# Substitutions in a minibinder against a DUF4240 protein

The target is a DUF4240 domain-containing protein from Alphaproteobacteria.

Target sequence: MTDDELIEAFESHRLTREAFTHEAHLRVGWIYLQRLPLGEACDTMARELLAWDVAFGLGDRYHETVTWAFMFIIHEKQLACGAKTFDAFLETNPDLMRKSPPFLAGYYKDATLESELARKNFLLPDVGR

Starting binder sequence: MTDKEELEAVLDKYKKHFSERMEEKLRFNIEVKIAQGISYSEVLRLLTDFLRGIFEGEREERR

Predicted starting complex, target first:
């Protein structure tokens, strides 16, 4: 699936729940960051991801802090590595896929990410890095 | 210059990169942390580190 095909499927809600993996989530965010300034990319990702979640009955699962945090981190890592494709970006930053411990455990205490405040709002990282 | 004034200066330094929503979210974080009893100086450190990482591509350690 090309970058354009992925974005079009995501925004039209033809991207299925099974296809919208963690890797696909990162790729969508990365594509918006290639096409838009950081603020607009974050606004677009938050809006479109919530719309996708709502369309699939997952609106209660939308997490503002996780959504915005990954966008900021992808931007920071992209600025550092200068990758030309998402595959090269992920190859340079393989820890973004880590589940044990989850990647964001390096940025947030578990209690913070589990809070209703973090689900509803973007909170700054509260772990050293 | 007070820590509160320095917070405004840090926001102003990077403001050209913010959307209105992004600025609102950053200011919300300041309000929440102050209400939680975190000092202005610690909030300044956290915000400065965050914005330098995001916009300068590497973190400059405070020295």
């Amino acid at each position: 699936m090309t970058d354009d095909e992925l974005i079009e499927a995501f925004e039209s809600h033809r991207l299925t729940r099974e296809a919208f993996t963690h890797e696909a989530h990162l790729r969508v965010g990365w594509i918006y960051l290639q096409r838009l300034p950081l603020g607009e990319a974050c606004d677009t990702m938050a809006r479109e991801l919530l719309a996708w979640d709502v369309a699939f009955g997952l609106g209660d699962r939308y997490h503002e802090t996780v959504t915005w945090a990954f966008m900021f981190i992808i931007h920071e890592k992209q600025l550092a590595c200068g990758a030309k494709t998402f595959d090269a970006f992920l190859e340079t930053n393989p820890d973004l896929m880590r589940k044990s411990p989850p990647f964001l455990a390096g940025y947030y205490k578990d209690a913070t990410l589990e809070s209703e405040l973090a689900r509803k709002n973007f909170l700054l990282p509260d772990v050293g890095r | 210059m007070t820590d509160k004034e320095e917070l405004e200066a840090v926001l102003d330094k990077y403001k050209k990169h913010f959307s209105e929503r992004m600025e609102e979210k950053l200011r919300f974080n300041i309000e929440v942390k102050i209400a939680q009893g975190i000092s202005y100086s610690e909030v300044l450190r956290l915000l400065t580190d965050f914005l330098r990482g995001i916009f300068e591509g590497e973190r400059e350690e405070r020295r």

All structures and binding effects here are model predictions, and experiments might show something different.

## Trial 1

Changing binder Met22 to Phe is predicted to be deleterious, so the starting sequence remains the working design. Met22, in the binder's second helix, rests against target Trp68 and Phe72, and phenylalanine does the same. The contacts therefore leave the decline unexplained, though a flexible methionine may fit these aromatic rings better than a rigid ring can.

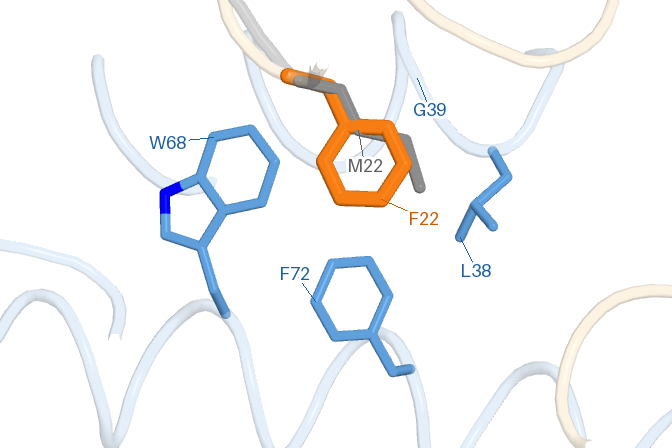
Binder Met22 to Phe, with the old side chain in gray, the new one in orange, and target Leu38, Gly39, Trp68 and Phe72 in blue. Only one of the repeated predictions is pictured each time, with dashes for its possible hydrogen bonds; only those that persist from model to model count as bonds in the text.

## Trial 2

Binder Ser19 to Gln and Asn29 to Met together have a strongly negative predicted effect. Ser19, in a loop, lies against target Gly39 and hydrogen-bonds to Asp43. Asn29, in the second helix, hydrogen-bonds to the target backbone at Phe122 and Leu124 while contacting Leu123 and Leu124. The model cannot place the altered binder reliably, so its contacts are unknown, and either substitution could be responsible.

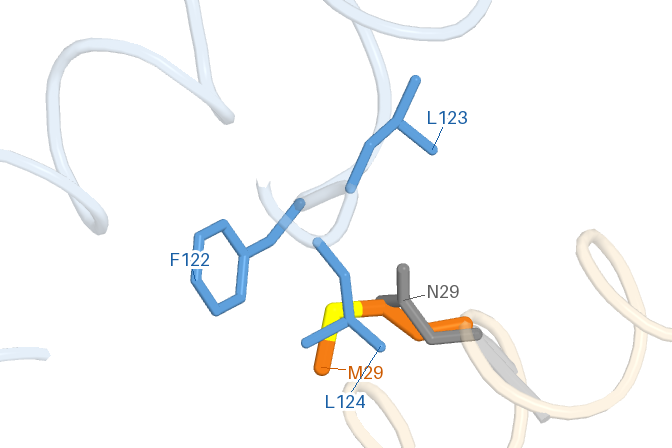
Binder Asn29 to Met beside target Phe122, Leu123 and Leu124.

## Trial 3

Changing binder Gly53 to Trp is predicted to be beneficial, and the substitution enters the working design. Glycine, in the third helix, only grazes target Glu76, whereas tryptophan lies against target Ile73, Glu76, Tyr107 and Arg129. Its broad ring probably covers surface that glycine, lacking a side chain, leaves open. This apparently outweighs the loss of a salt bridge between binder Arg21 and target Glu64.

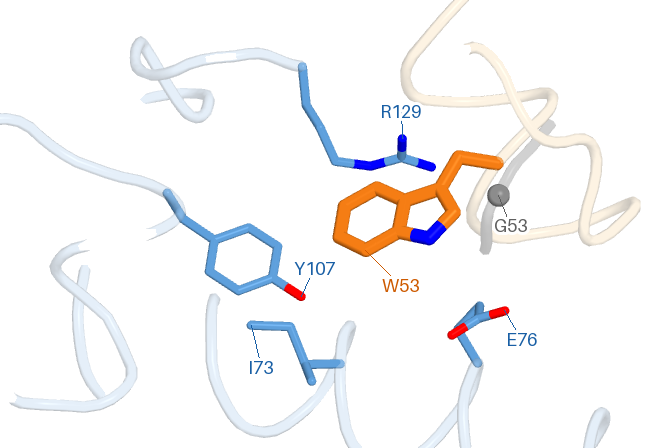
Binder Gly53 to Trp with target Ile73, Glu76, Tyr107 and Arg129.

## Trial 4

Binder Arg21 to Lys is predicted to be neutral and is not kept. Both residues sit against target Asp43 from the second helix, and both offer a long, positive side chain to that acidic neighbor. Elsewhere, binder Arg62 comes into contact with target Arg129, bringing like charges together without an evident net cost.

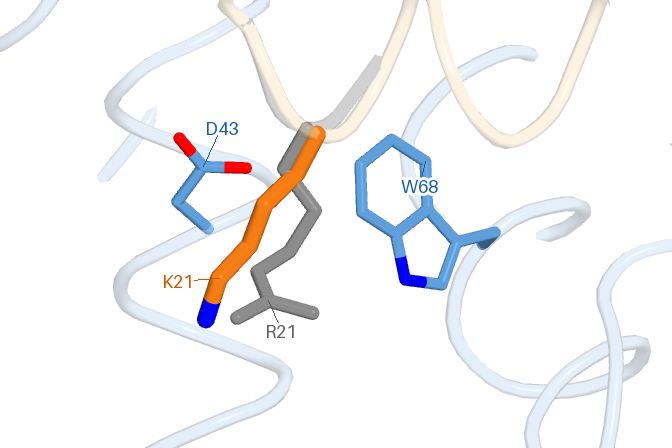
Binder Arg21 to Lys near target Asp43 and Trp68.

## Trial 5

With Phe55 to Val, the binder is about as likely to bind, by the model, and the working design stands. Phe55, in the third helix, leans on target Leu38; the smaller valine only brushes Leu38, His75 and Leu79. Binder Met22 also loses contact with target Leu38, while binder His17 gains a backbone hydrogen bond to target Gly39. These shifts may offset one another.

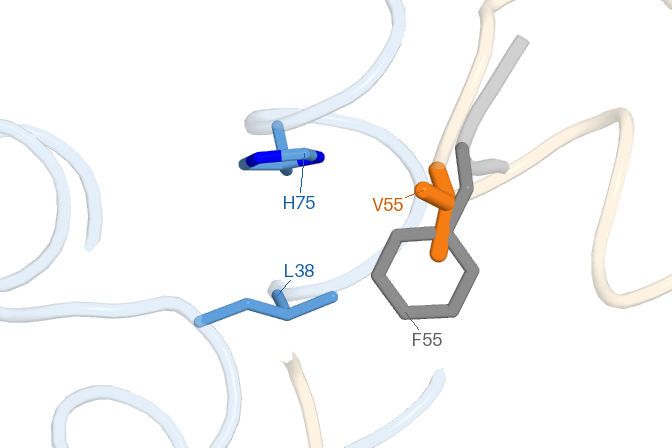
Binder Phe55 to Val beside target Leu38 and His75.

## Trial 6

The predicted effect of binder Arg62 to Gly is negligible, so arginine stays. This loop residue near the chain's end makes only glancing contact with target Val127, Gly128 and Arg129, and glycine makes none that persists. The side chain appears to contribute little.

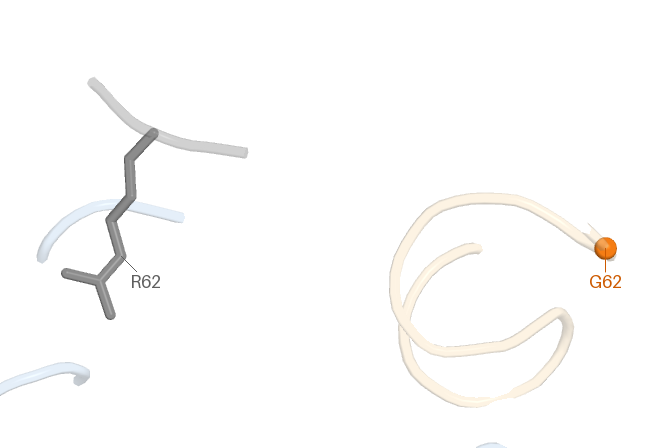
Binder Arg62 to Gly, with the old binder overlaid on the new pose and no target residue near enough to draw.

## Trial 7

Binder Arg21 to Tyr and Val32 to Thr, both in the second helix, are together predicted to be deleterious. Tyrosine keeps arginine's contact with target Asp43, and threonine skims target Leu117 just as valine does. Removing a positive charge beside an aspartate could matter, as could threonine's greater polarity, but the unchanged contacts do not identify a cause.

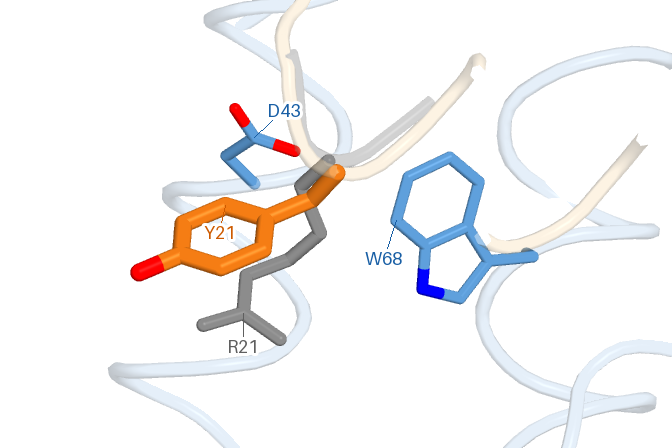
Binder Arg21 to Tyr near target Asp43 and Trp68.

## Trial 8

Ile54 to Trp makes the binder much less likely to bind, by the model. Ile54, in the third helix, rests on target Phe72. Tryptophan keeps that contact and reaches target Tyr107, but the neighboring binder Trp53 loses its contact with target Ile73. Adjacent bulky rings may be competing for room, so reaching a new target residue need not mean a better fit.

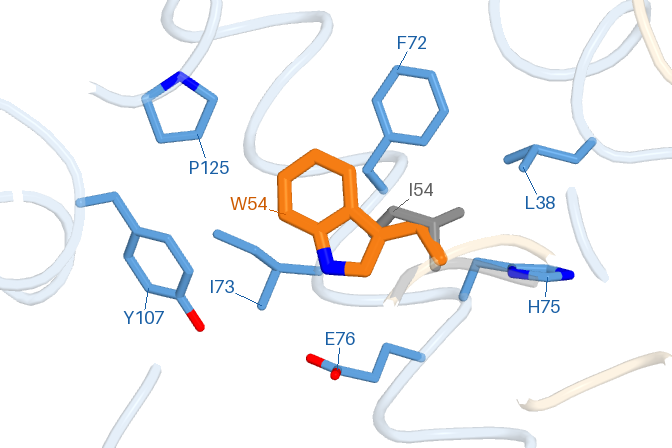
Binder Ile54 to Trp among target residues including Phe72, Ile73, His75 and Tyr107.

## Trial 9

Pairing binder Arg21 to Lys with Glu58 to Ile is predicted to be neutral, and neither is carried forward. Lysine again preserves the contact with target Asp43, while loop position 58 has no stable target contact with either side chain. Since lysine alone is neutral in trial 4, the isoleucine seems to make little difference too.

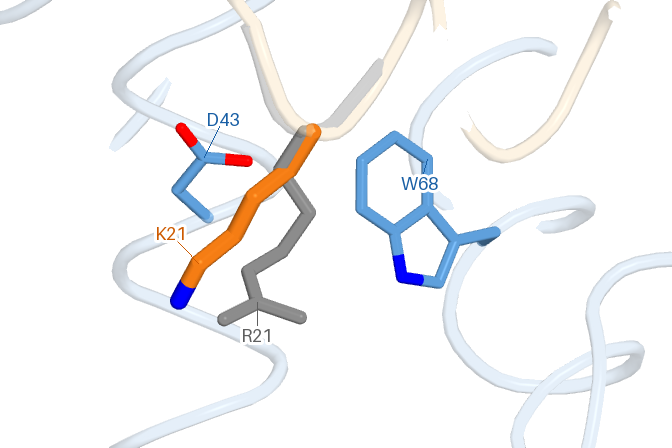
Binder Arg21 to Lys with target Asp43 and Trp68.

## Trial 10

Binder Glu61 to Asp has essentially no predicted effect, leaving the working design as it is. The loop glutamate only grazes target Arg129. Aspartate keeps the negative charge on a shorter side chain and has no lasting contact, suggesting that this marginal encounter is dispensable.

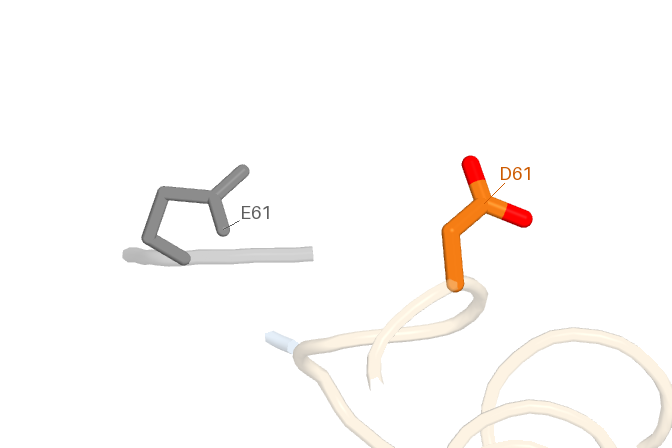
Binder Glu61 to Asp, with the old binder superimposed on the new pose and no target residue close enough to show.

## Trial 11

Changing binder Asn29 to Val is predicted to be neutral, and asparagine is retained. Valine's side chain cannot hydrogen-bond to the target backbone at Phe122 and Leu124, but it nestles against both residues. A compact nonpolar contact may compensate for the lost bonds, which evidently are not indispensable in the model.

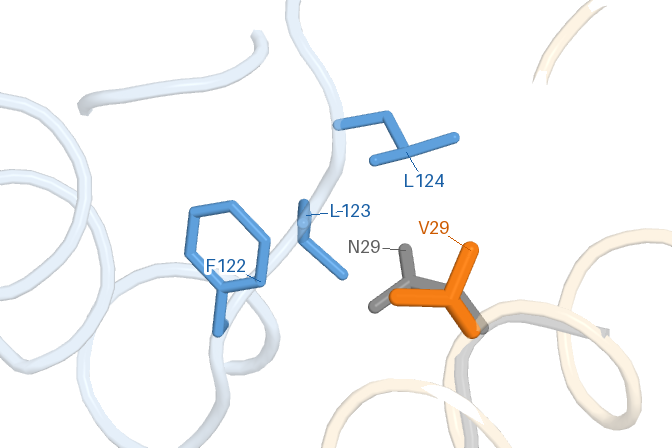
Binder Asn29 to Val beside target Phe122, Leu123 and Leu124.

## Trial 12

For binder Asn29 to Leu, the predicted effect is strongly negative. Leucine contacts target Phe122, Leu123 and Leu124 without asparagine's hydrogen bonds. Valine lacks those bonds too, so their loss alone cannot explain the result. Here binder Lys25 also loses contact with target Phe122, and binder Phe28 with target Leu117, suggesting that leucine's extra bulk disturbs how the second helix sits.

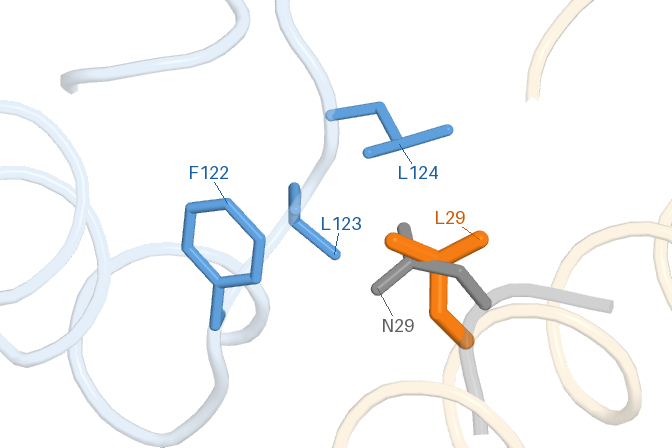
Binder Asn29 to Leu beside target Phe122, Leu123 and Leu124.

## Trial 13

For binder Lys25 to Tyr, the predicted effect is positive, and Tyr25 joins Trp53 in the working design. Lysine, in the second helix, forms a salt bridge with target Glu64 and contacts Trp68 and Phe122. Tyrosine keeps those aromatic neighbors, hydrogen-bonds to Glu64, and lies against both Glu64 and Asn121. A ring tipped with a hydroxyl plausibly suits this mixed aromatic and polar patch.

Binder Arg21 meanwhile regains its salt bridge with target Glu64 and leaves Asp43, and binder Phe28 loses contact with target Leu117.

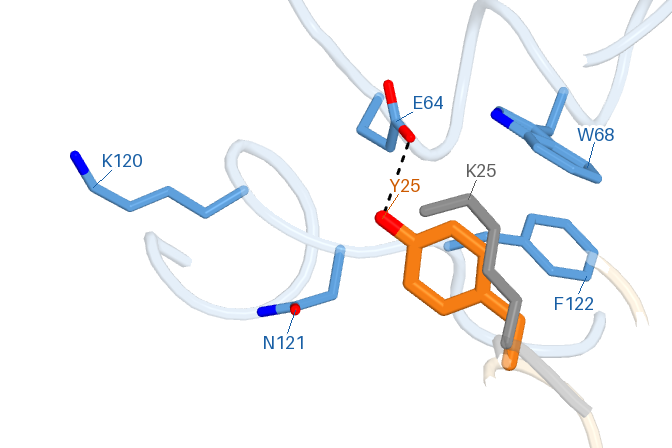
Binder Lys25 to Tyr with target Glu64, Trp68, Lys120, Asn121 and Phe122.

## Trial 14

Together, binder Ile54 to Val and Glu60 to Gln are predicted to be neutral and are not adopted. Valine preserves both the contact with target Phe72 and the backbone hydrogen bond to target His75, and binder Trp53 now touches Phe72 as well. In the loop, glutamine gives up glutamate's contact with target Arg129. Compared with trial 8, this suggests that position 54 tolerates slight trimming better than a large expansion.

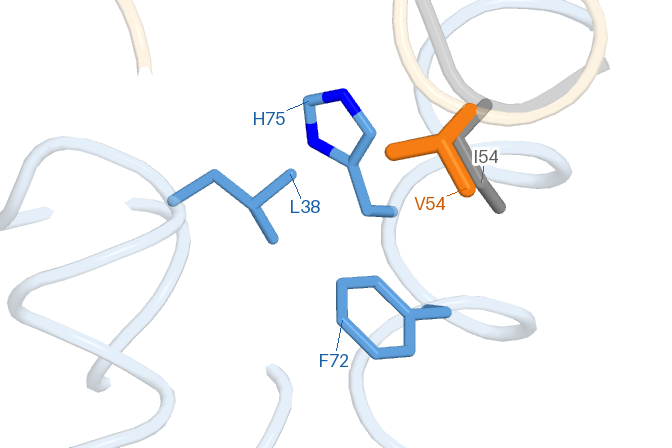
Binder Ile54 to Val near target Leu38, Phe72 and His75.

## Trial 15

With Asn29 to Glu and Leu46 to Phe, the binder is far less likely to bind, by the model. Glutamate touches target Leu124 but loses asparagine's hydrogen bonds. Position 46, in the third helix, previously had no stable target contact and now reaches Leu124, as does binder Leu26. Binder His17 gains a backbone hydrogen bond to target Gly39, and binder Phe55 meets target His75.

Against these gains, binder Phe28, Lys33 and Phe50 lose contact with target Asn121, Leu124 and Phe122, respectively. Crowding around this target loop is plausible, as is a poorly accommodated charge, but the substitutions' effects cannot be separated.

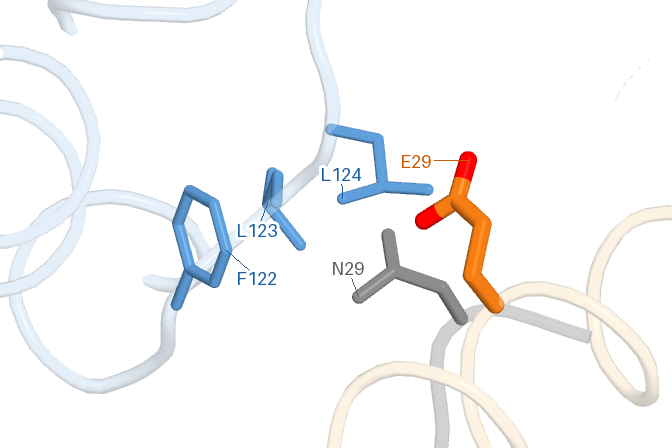
Binder Asn29 to Glu beside target Phe122, Leu123 and Leu124.

## Trial 16

Binder Arg21 to Lys, now alongside Tyr25, is again predicted to be neutral, so arginine remains. Lysine keeps arginine's contact with target Trp68 but loses the salt bridge to Glu64, while binder Phe28 recovers its contact with target Leu117. The restored salt bridge is therefore unlikely to be the main source of the benefit in trial 13.

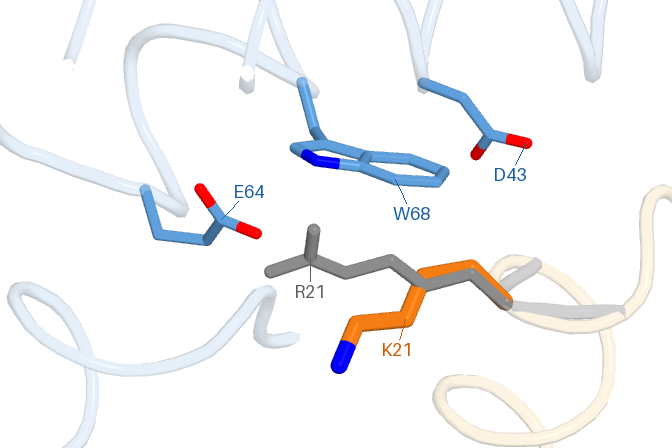
Binder Arg21 to Lys with target Asp43, Glu64 and Trp68.

## Trial 17

Changing binder Glu61 to Tyr leaves predicted binding about the same, and the substitution is set aside. Glutamate's faint contact with target Arg129 disappears, and tyrosine finds no steady partner. A large ring probably offers little unless it is held against a matching surface.

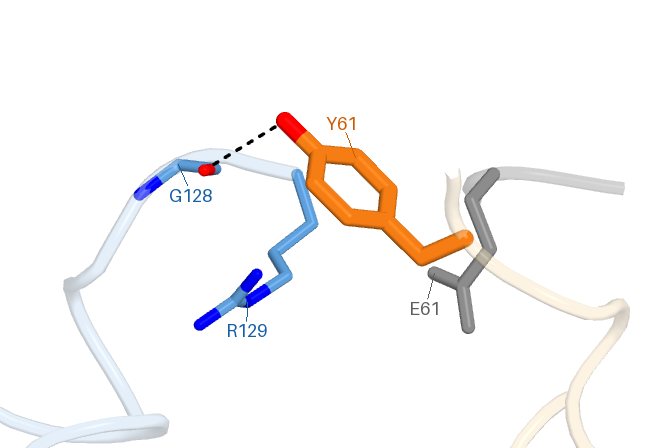
Binder Glu61 to Tyr near target Gly128 and Arg129.

## Trial 18

Binder Ile38 to Tyr and Phe55 to Ile are together predicted to be beneficial, and both enter the working design. Binder position 38, in a loop, has no stable target contact before or after. Ile55 replaces phenylalanine's firm contact with target Leu38 with light touches on Leu38, His75 and Leu79.

Elsewhere, binder His17 gains a backbone hydrogen bond to target Gly39, and binder Arg59 forms a salt bridge with target Glu76 while approaching the like-charged Lys77. Binder Lys33 loses contact with target Leu124. A small shift in seating may help, but the His17 bond also appears in trials 5 and 15 without a benefit, and neither substitution can take the credit alone.

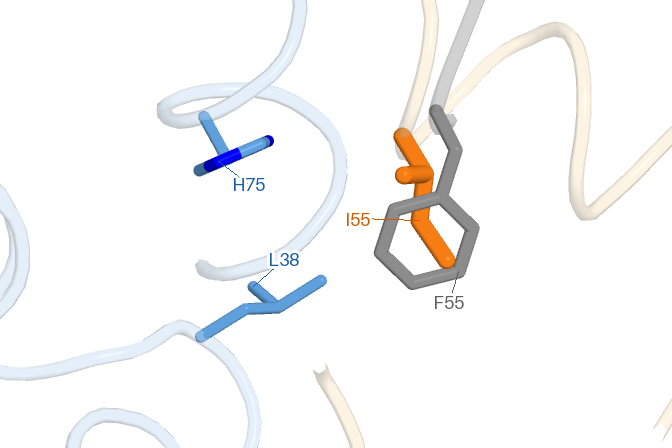
Binder Phe55 to Ile beside target Leu38 and His75.

## Trial 19

Combining binder Asn29 to Asp with Gly57 to Ala is predicted to be strongly deleterious. Aspartate keeps the contact with target Leu123 and the hydrogen bond to the Leu124 backbone, but loses the bond to Phe122. Alanine presses on target Glu76, where the loop glycine only skimmed Glu76 and Leu79.

Binder Leu26, Phe28 and Trp53 gain contacts, yet the backbone hydrogen bonds from binder His17 and Ile54 to target Gly39 and His75 disappear, as does binder Met22's contact with target Leu38. Aspartate lacks asparagine's hydrogen-bond donor, and alanine restricts backbone shapes that glycine allows. Either could unsettle the interface.

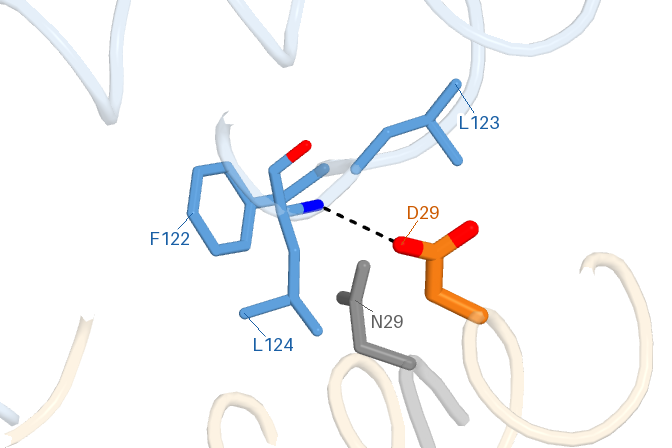
Binder Asn29 to Asp beside target Phe122, Leu123 and Leu124.

## The final design and what the target wants

The best design is the working design from trial 18, carrying Lys25 to Tyr, Ile38 to Tyr, Gly53 to Trp and Phe55 to Ile. By the model, it is far more likely to bind than the starting binder, and its interface is predicted with confidence.

Final sequence: MTDKEELEAVLDKYKKHFSERMEEYLRFNIEVKIAQGYSYSEVLRLLTDFLRWIIEGEREERR

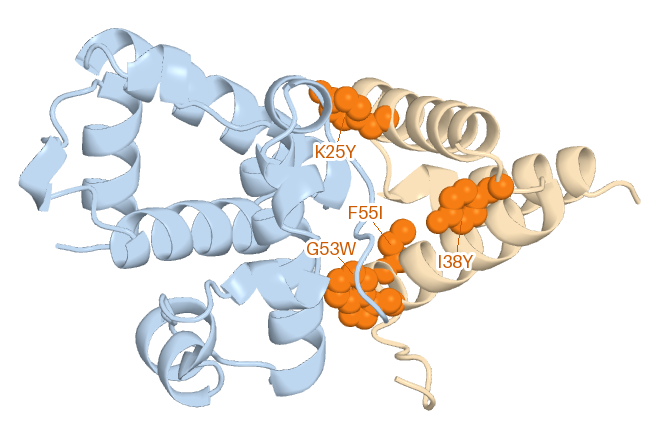
The final complex, with the target in pale blue, the binder in pale orange and the side chains that differ from the start as orange spheres.

The predictions favor a largely hydrophobic face on the binder's second and third helices. The clearest gains come from tryptophan at position 53, against target Ile73, Glu76 and Tyr107, and tyrosine at 25, which hydrogen-bonds to target Glu64 beside Trp68 and Phe122. Around target Phe72, they prefer flexible methionine to phenylalanine at binder position 22, and a modest branched side chain to tryptophan at 54. Binder Phe50 spans target Phe72, Phe122, Leu124 and Pro125, though no trial varies it. Binder Tyr38 and Ile55 are supported only as a pair.

At the edges, arginine and lysine serve about equally at binder position 21, and the substitutions tried at 58 and 60 to 62 change little. Binder position 29 calls for more care: the predictions favor asparagine or compact valine against the target loop from Phe122 to Leu124. They argue against leucine there and, less certainly because each comes with another substitution, against methionine, glutamate and aspartate.